The target is a bacterial VOC domain-containing protein, or possibly a single domain of it. Its binding site comprises a helix, the loops on either side and parts of nearby strands.

Target sequence: MRIDSLDHLVLTVADVAATCTFYQRVLDMEVVTFGAGRKALAFGAQKINLHQAGREFEPKAQRPTPGSADLCFLTSVPLAQVQAHLAAAGVTITEGPVQRTGAQGPILSVYFRDPDLNLIEVSNRL

The starting design is a helical minibinder of 78 residues: NSRRSAGLRALQEQTARWTRREAFDMIFIQILVAARNARERGGSVKEGVRETIRALLAIYGKKPSAQRLLRRLLRELQ

On the target helix, small nonpolar Ala80, Ala87 and Ala88 sit alongside polar Gln81 and Gln83, while the flanking loops supply Ser76, Pro78, Ile93 and Pro97. All structures and binding effects here come from computation, not measurement. Each design is built from the best one so far, called the reference, and compared with it.

## Design 1: Leu11Phe + Asn37Thr

With Leu11Phe + Asn37Thr installed, the binder is predicted to be inferior. In binder helix 1, Phe11 still packs against target Gln83 but trades Ala87 for Ile93. In helix 2, Thr37 touches target Ser76 without asparagine's hydrogen bond to its backbone, and binder Gln30 loses its bond to the target Ala80 backbone. Either mutation could be responsible, and neither is kept.

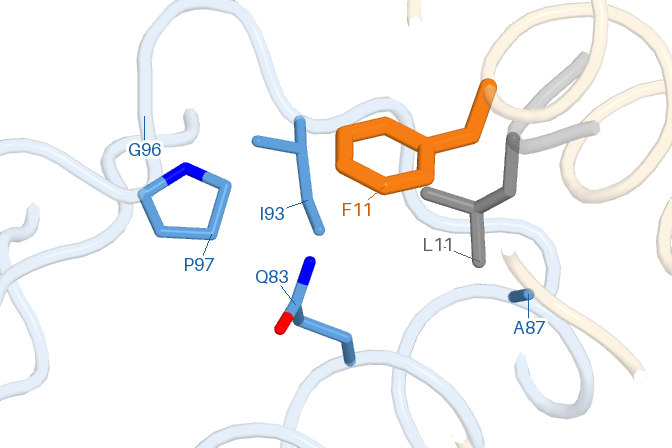
Leu11Phe near target Gln83, Ala87 and Ile93, with the old side chain gray, the new one orange and target residues blue. Here and below, any dashes link polar atoms that lie close in one sampled model; the description keeps to bonds found in a majority of the models.

## Design 2: Leu11Gln + Arg41Asn

When Leu11Gln + Arg41Asn is introduced, the modelled complex is tighter. Binder Gln11 packs against target Gln83 and Ile93, and its amide hydrogen-bonds to the backbone and side chain of Gln83. Binder Asn41 bonds to the side chain of target Ser76, where arginine reaches the backbone. The new polar pairing may help, though the mutations are not separated. This design becomes the reference.

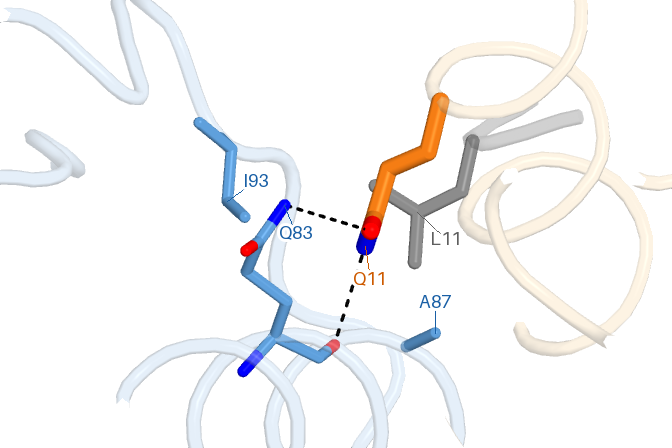
Leu11Gln beside target Gln83, Ala87 and Ile93.

## Design 3: Gly7Ala

Built from the reference, the Gly7Ala variant is predicted to be the stronger binder. Glycine in binder helix 1 only grazes target Ala87, whereas alanine rests against Ala87 and Gly90. Binder Leu8 now meets target Ala87 too. The added methyl probably fills a small gap, and alanine also favors a helix more than glycine does. The mutation is carried forward.

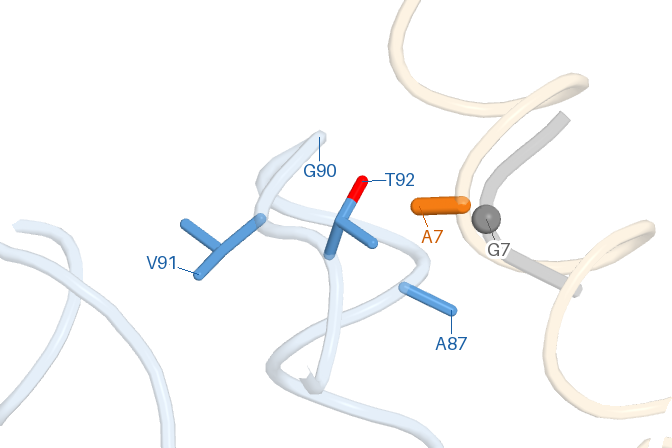
Gly7Ala beside target Ala87 and Gly90.

## Design 4: Ala34Leu + Thr52Asn

Ala34Leu + Thr52Asn is computed to be strongly affinity-reducing. In binder helix 3, Asn52 gives up threonine's hydrogen bond to target Gln81 and lies against Pro78, which the enlarged binder residue 34 also still contacts. Binder Gln30 loses its hold on target Ala80, and binder Asn37 its packing on target Ser76. Crowding around the proline may displace the binder. The pair is dropped.

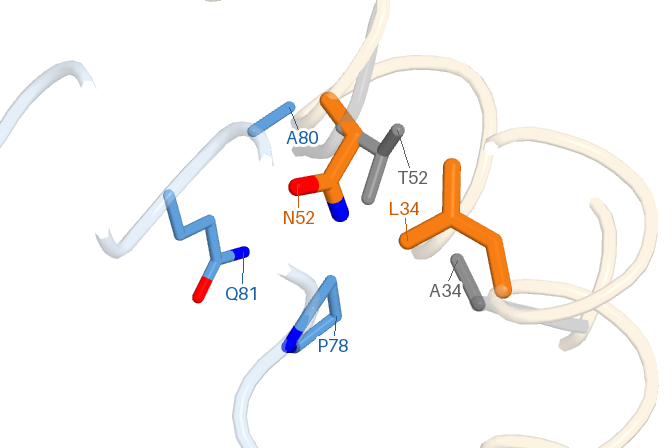
Thr52Asn and Ala34Leu around target Pro78, Ala80 and Gln81.

## Design 5: Arg4Ala + Asn37Leu

With Arg4Ala + Asn37Leu in place, the binder is expected to prove superior. Binder Ala4 keeps packing against target Ala88 but loses arginine's bond to its backbone. Binder Leu37 likewise gives up a backbone bond to target Ser76, and now covers both Ser76 and Pro78. Binder Gln11 gains further hydrogen bonding to target Gln83, while binder Gln30 leaves target Ala80. Nonpolar contact with the proline ring may outweigh the lost bonds, since water can often replace those at a surface. This is the new reference.

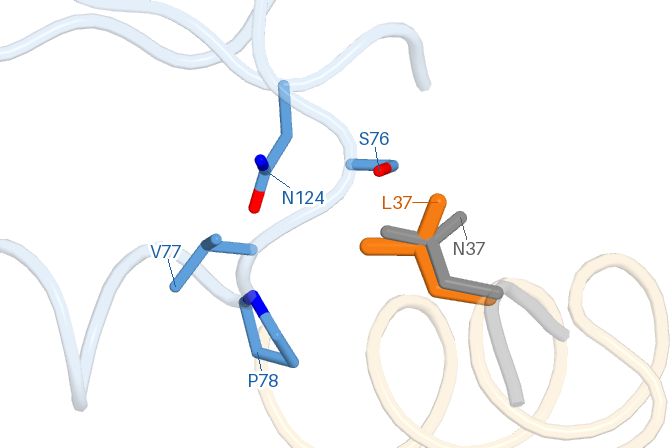
Asn37Leu beside target Ser76 and Pro78.

## Design 6: Gln11Lys + Leu37Tyr

Introducing Gln11Lys + Leu37Tyr gives a weaker predicted complex. Binder Lys11 still bonds to the target Gln83 side chain, but its backbone partner becomes Gly96. Binder Tyr37 loses target Pro78, and packing against target Leu108 and Ala80 thins elsewhere. Reduced nonpolar contact is a plausible cause, and the reference stands.

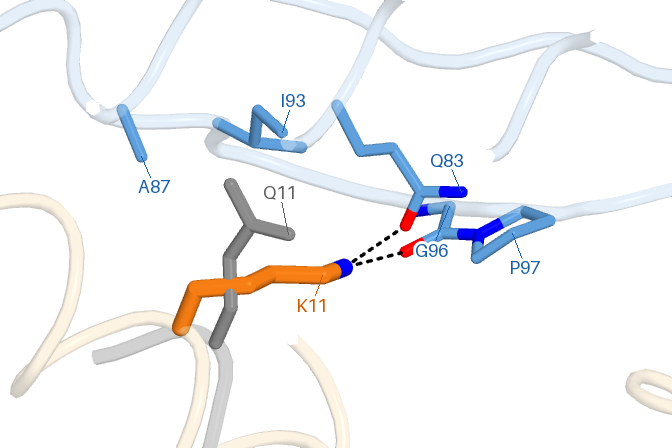
Gln11Lys near target Gln83, Ile93 and Gly96.

## Design 7: Trp18Met + Phe28Arg

The Trp18Met + Phe28Arg variant is modelled as neither stronger nor weaker than the reference. In a binder loop, Met18 loses tryptophan's contact with target Pro97, while binder position 28 has no lasting target contact either way. Binder Gln11 also sheds a bond to target Gln83. The tryptophan contact therefore looks dispensable, but neither mutation is kept.

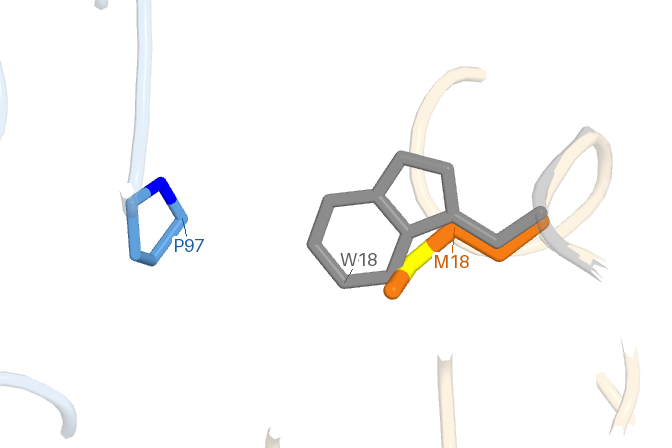
Trp18Met near target Pro97.

## Design 8: Gln11Tyr + Arg36Ala

The prediction classes Gln11Tyr + Arg36Ala as affinity-reducing. Binder Tyr11 keeps its packing but, like lysine, bonds to the backbone of target Gly96 in place of that of Gln83. In binder helix 2, Ala36 cannot make arginine's hydrogen bond to the target Arg125 backbone. Either change could carry the cost, and both are discarded.

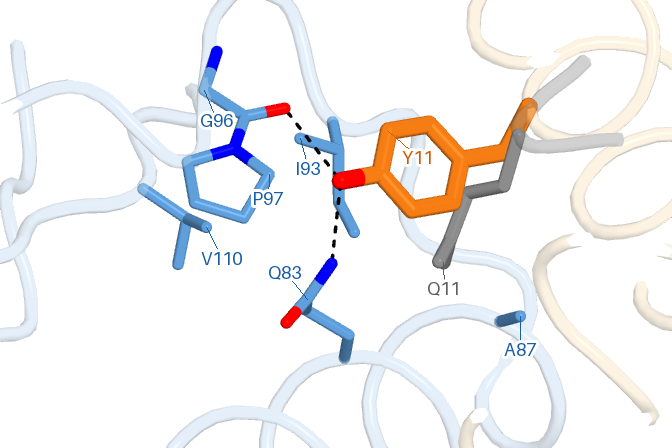
Gln11Tyr near target Gln83, Ile93 and Gly96.

## Design 9: Gln11Leu + Asn41Arg

With Gln11Leu + Asn41Arg installed, the binder is predicted to be equivalent. Binder Leu11 retains only packing against target Gln83, while binder Arg41 regains its bond to the backbone of target Ser76, a residue that asparagine now hardly reaches. This reverses design 2 without an evident penalty, so the changes may offset each other, or their value may depend on mutations adopted since. The reference is unchanged.

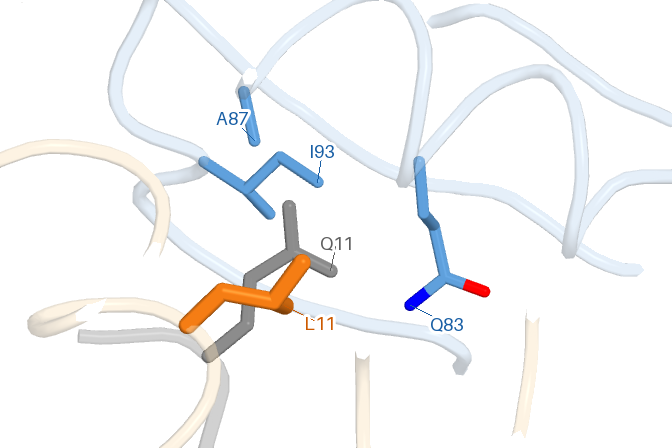
Gln11Leu beside target Gln83, Ala87 and Ile93.

## Design 10: Arg3Thr

When Arg3Thr is introduced, computed binding is no different. Near the start of binder helix 1, both side chains merely brush target Gly90, so there is apparently little to lose. The reference keeps arginine.

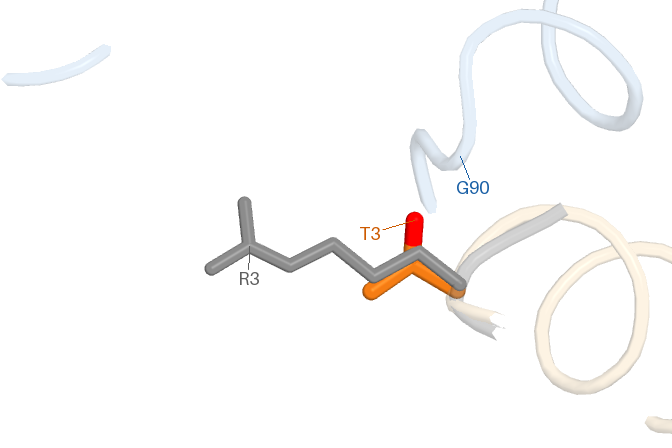
Arg3Thr near target Gly90.

## Design 11: Arg3Ala

The Arg3Ala variant is expected to bind about as well as the reference. Alanine makes the same glancing contact with target Gly90, suggesting that neither charge nor length matters much here. It is not adopted.

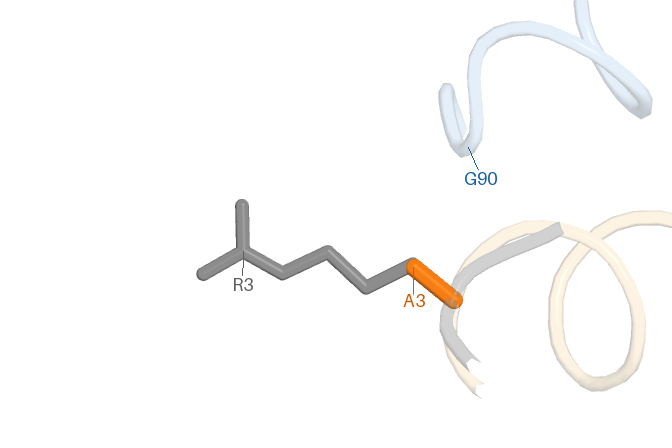
Arg3Ala near target Gly90.

## Design 12: Gln11Ile + Leu56Ile

Gln11Ile + Leu56Ile is predicted to reduce affinity. Binder Ile11 packs against target Gln83 and Ile93 without hydrogen bonds, and binder Ile56 stays on target Ala80. Binder Leu8 leaves target Ala87, although contacts form with target Ala80, Ala84 and Leu126. Because leucine is tolerated at binder position 11, the missing bonds are an incomplete explanation; isoleucine's branching near the backbone may suit these helices poorly. The pair is dropped.

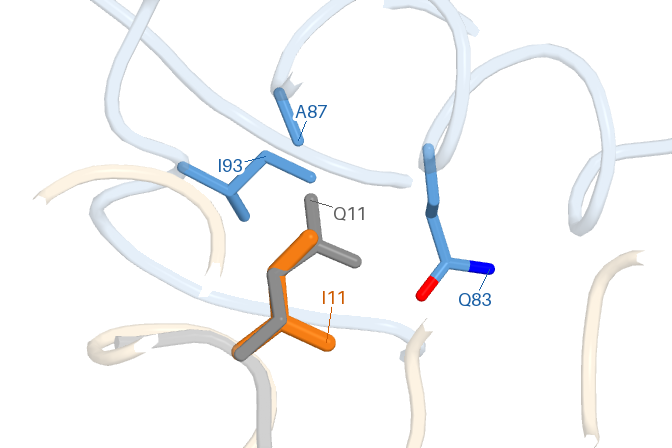
Gln11Ile beside target Gln83, Ala87 and Ile93.

## Design 13: Gly61Ala + Lys63Asn

Carrying Gly61Ala + Lys63Asn, the binder is computed to be equivalent. Both positions lie in a binder loop and make no stable target contact before or after. Binder Trp18 slips off target Pro97 and binder Ile59 off target Ala80, at no apparent cost. The reference stays.

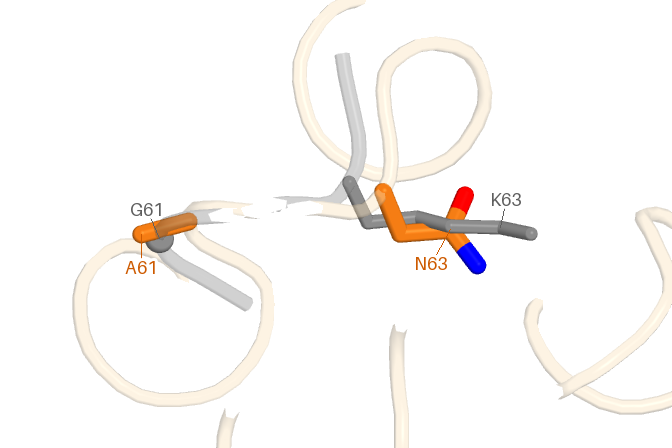
Gly61Ala and Lys63Asn, with no target residue near enough to draw.

## Design 14: Gln30Thr + Ile59Glu

When Gln30Thr + Ile59Glu is introduced, the predicted complex is far weaker, and the binder cannot be placed reliably. In the reference, binder Gln30 bonds to target Gln83 and packs against Leu108, while binder Ile59 covers target Ala80 and Gln83. Threonine may be too short, and glutamate may bury a charge against nonpolar surface, but the new contacts are unknown. Neither is kept.

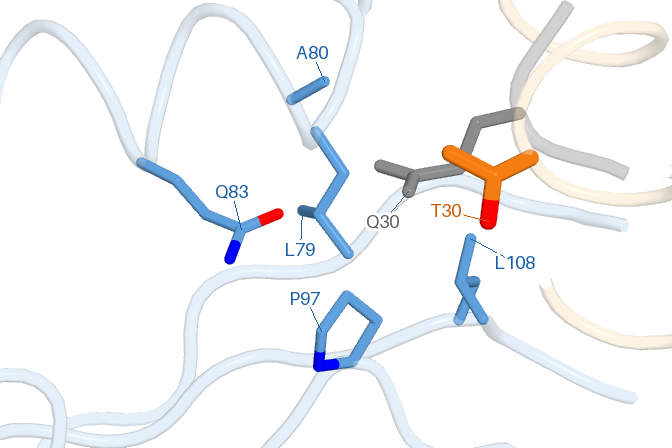
Gln30Thr with target Ala80, Gln83 and Leu108.

## Design 15: Leu37Tyr + Thr52Phe

The Leu37Tyr + Thr52Phe variant is modelled as by far the weaker binder. Binder Tyr37 spreads over target Ser76, Val77 and Pro78. Binder Phe52 packs against target Pro78 and Gln81 but lacks threonine's hydrogen bond, and binder Gln11 loses a bond to target Gln83. The extra aromatic contact apparently cannot offset lost polar pairing or crowding. The reference stands.

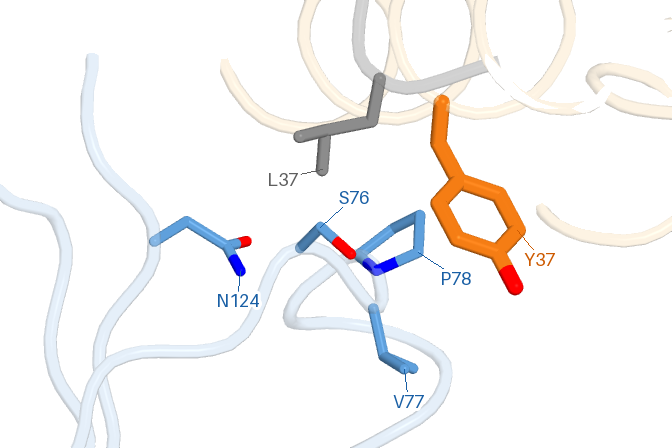
Leu37Tyr beside target Ser76, Val77 and Pro78.

## Design 16: Gln11Leu + Gln14Lys

Gln11Leu + Gln14Lys is computed to be affinity-neutral. Binder Leu11 preserves packing against target Gln83 and Ile93 without glutamine's hydrogen bonds. Binder Lys14 loses the bond to the target Gly96 backbone and only skims that loop. These helix 1 bonds thus seem to add little overall. The pair is not carried forward.

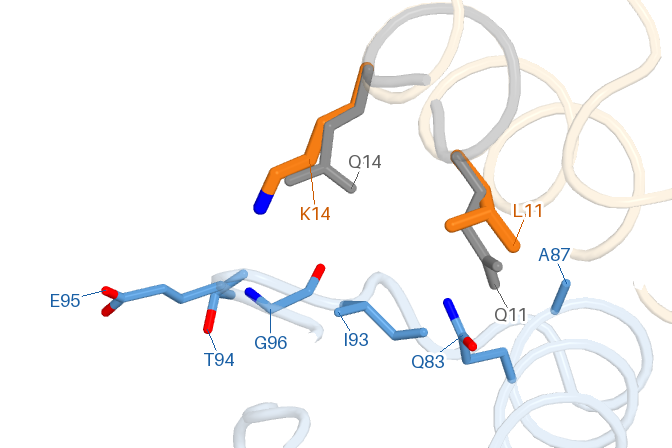
Gln11Leu and Gln14Lys near target Gln83, Ile93 and Gly96.

## Design 17: Leu56Met

With Leu56Met installed, the binder is expected to match the reference. In binder helix 3, methionine covers target Ala80 as leucine does, and binder Gln30 regains its bond to that residue's backbone. A flexible nonpolar chain of similar size seems to serve equally well. Leucine is retained.

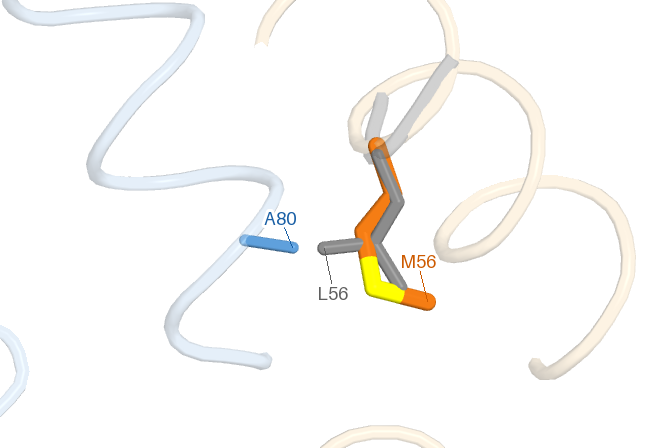
Leu56Met beside target Ala80.

## Design 18: Trp18Phe + Thr52Tyr

Introducing Trp18Phe + Thr52Tyr makes the predicted complex much weaker, with no trustworthy binding arrangement. In the reference, binder Trp18 touches target Pro97 and binder Thr52 bonds to target Gln81. Since design 7 tolerates losing the tryptophan, a bulky ring at position 52 is the likelier cause, though it is not isolated. Both mutations are discarded.

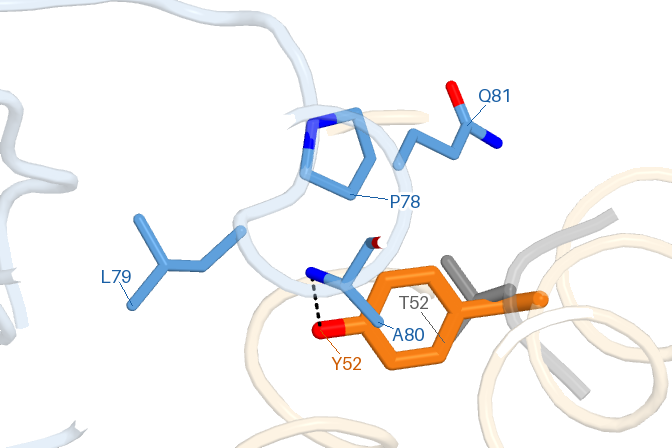
Thr52Tyr with target Pro78, Ala80 and Gln81.

## The final design

The best overall is design 5, which differs from the start by Arg4Ala + Gly7Ala + Leu11Gln + Asn37Leu + Arg41Asn. It is predicted to bind far better than the starting design, with a confidently modelled interface.

Final sequence: NSRASAALRAQQEQTARWTRREAFDMIFIQILVAARLARENGGSVKEGVRETIRALLAIYGKKPSAQRLLRRLLRELQ

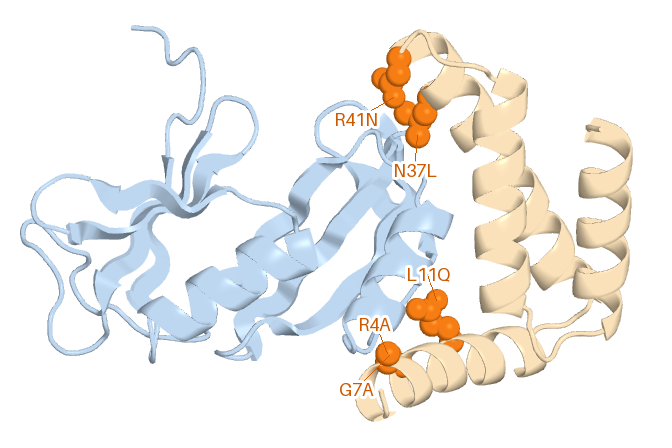
The whole final complex, with the target pale blue, the binder pale orange and side chains that differ from the start as orange spheres.

## What this target wants

The predictions favor close nonpolar packing by modestly sized side chains. On binder helix 1, Ala4, Ala7 and Leu8 cover the target patch of Ala87, Ala88 and Gly90, and Ala7 is the only gain traced to a single mutation. Binder position 11, facing target Gln83 and Ile93, accepts glutamine or leucine. Designs with an aromatic residue, lysine or isoleucine there fare worse, always alongside another mutation.

On binder helix 2, the favored arrangement puts a small Ala34 and an aliphatic Leu37 against target Pro78, and a nonpolar Met26 and Val33 against target Leu108 and Asn124, although those last two are untested. It keeps binder Gln30 and Arg36 as hydrogen-bond partners for target Gln83 and the Arg125 backbone. On binder helix 3, it pairs the compact, polar Thr52 with target Gln81, while binder Ile59 and leucine or methionine at 56 cover target Ala80. Binder positions 3, 28, 61 and 63 appear tolerant.

The predictions argue most consistently against replacing binder Thr52 with anything larger. They also discourage bulk at binder position 34, tyrosine at 37, and shortening residue 30 while placing a charge at 59. Each of these warnings rests on paired mutations, so the share owed to any single residue remains an inference.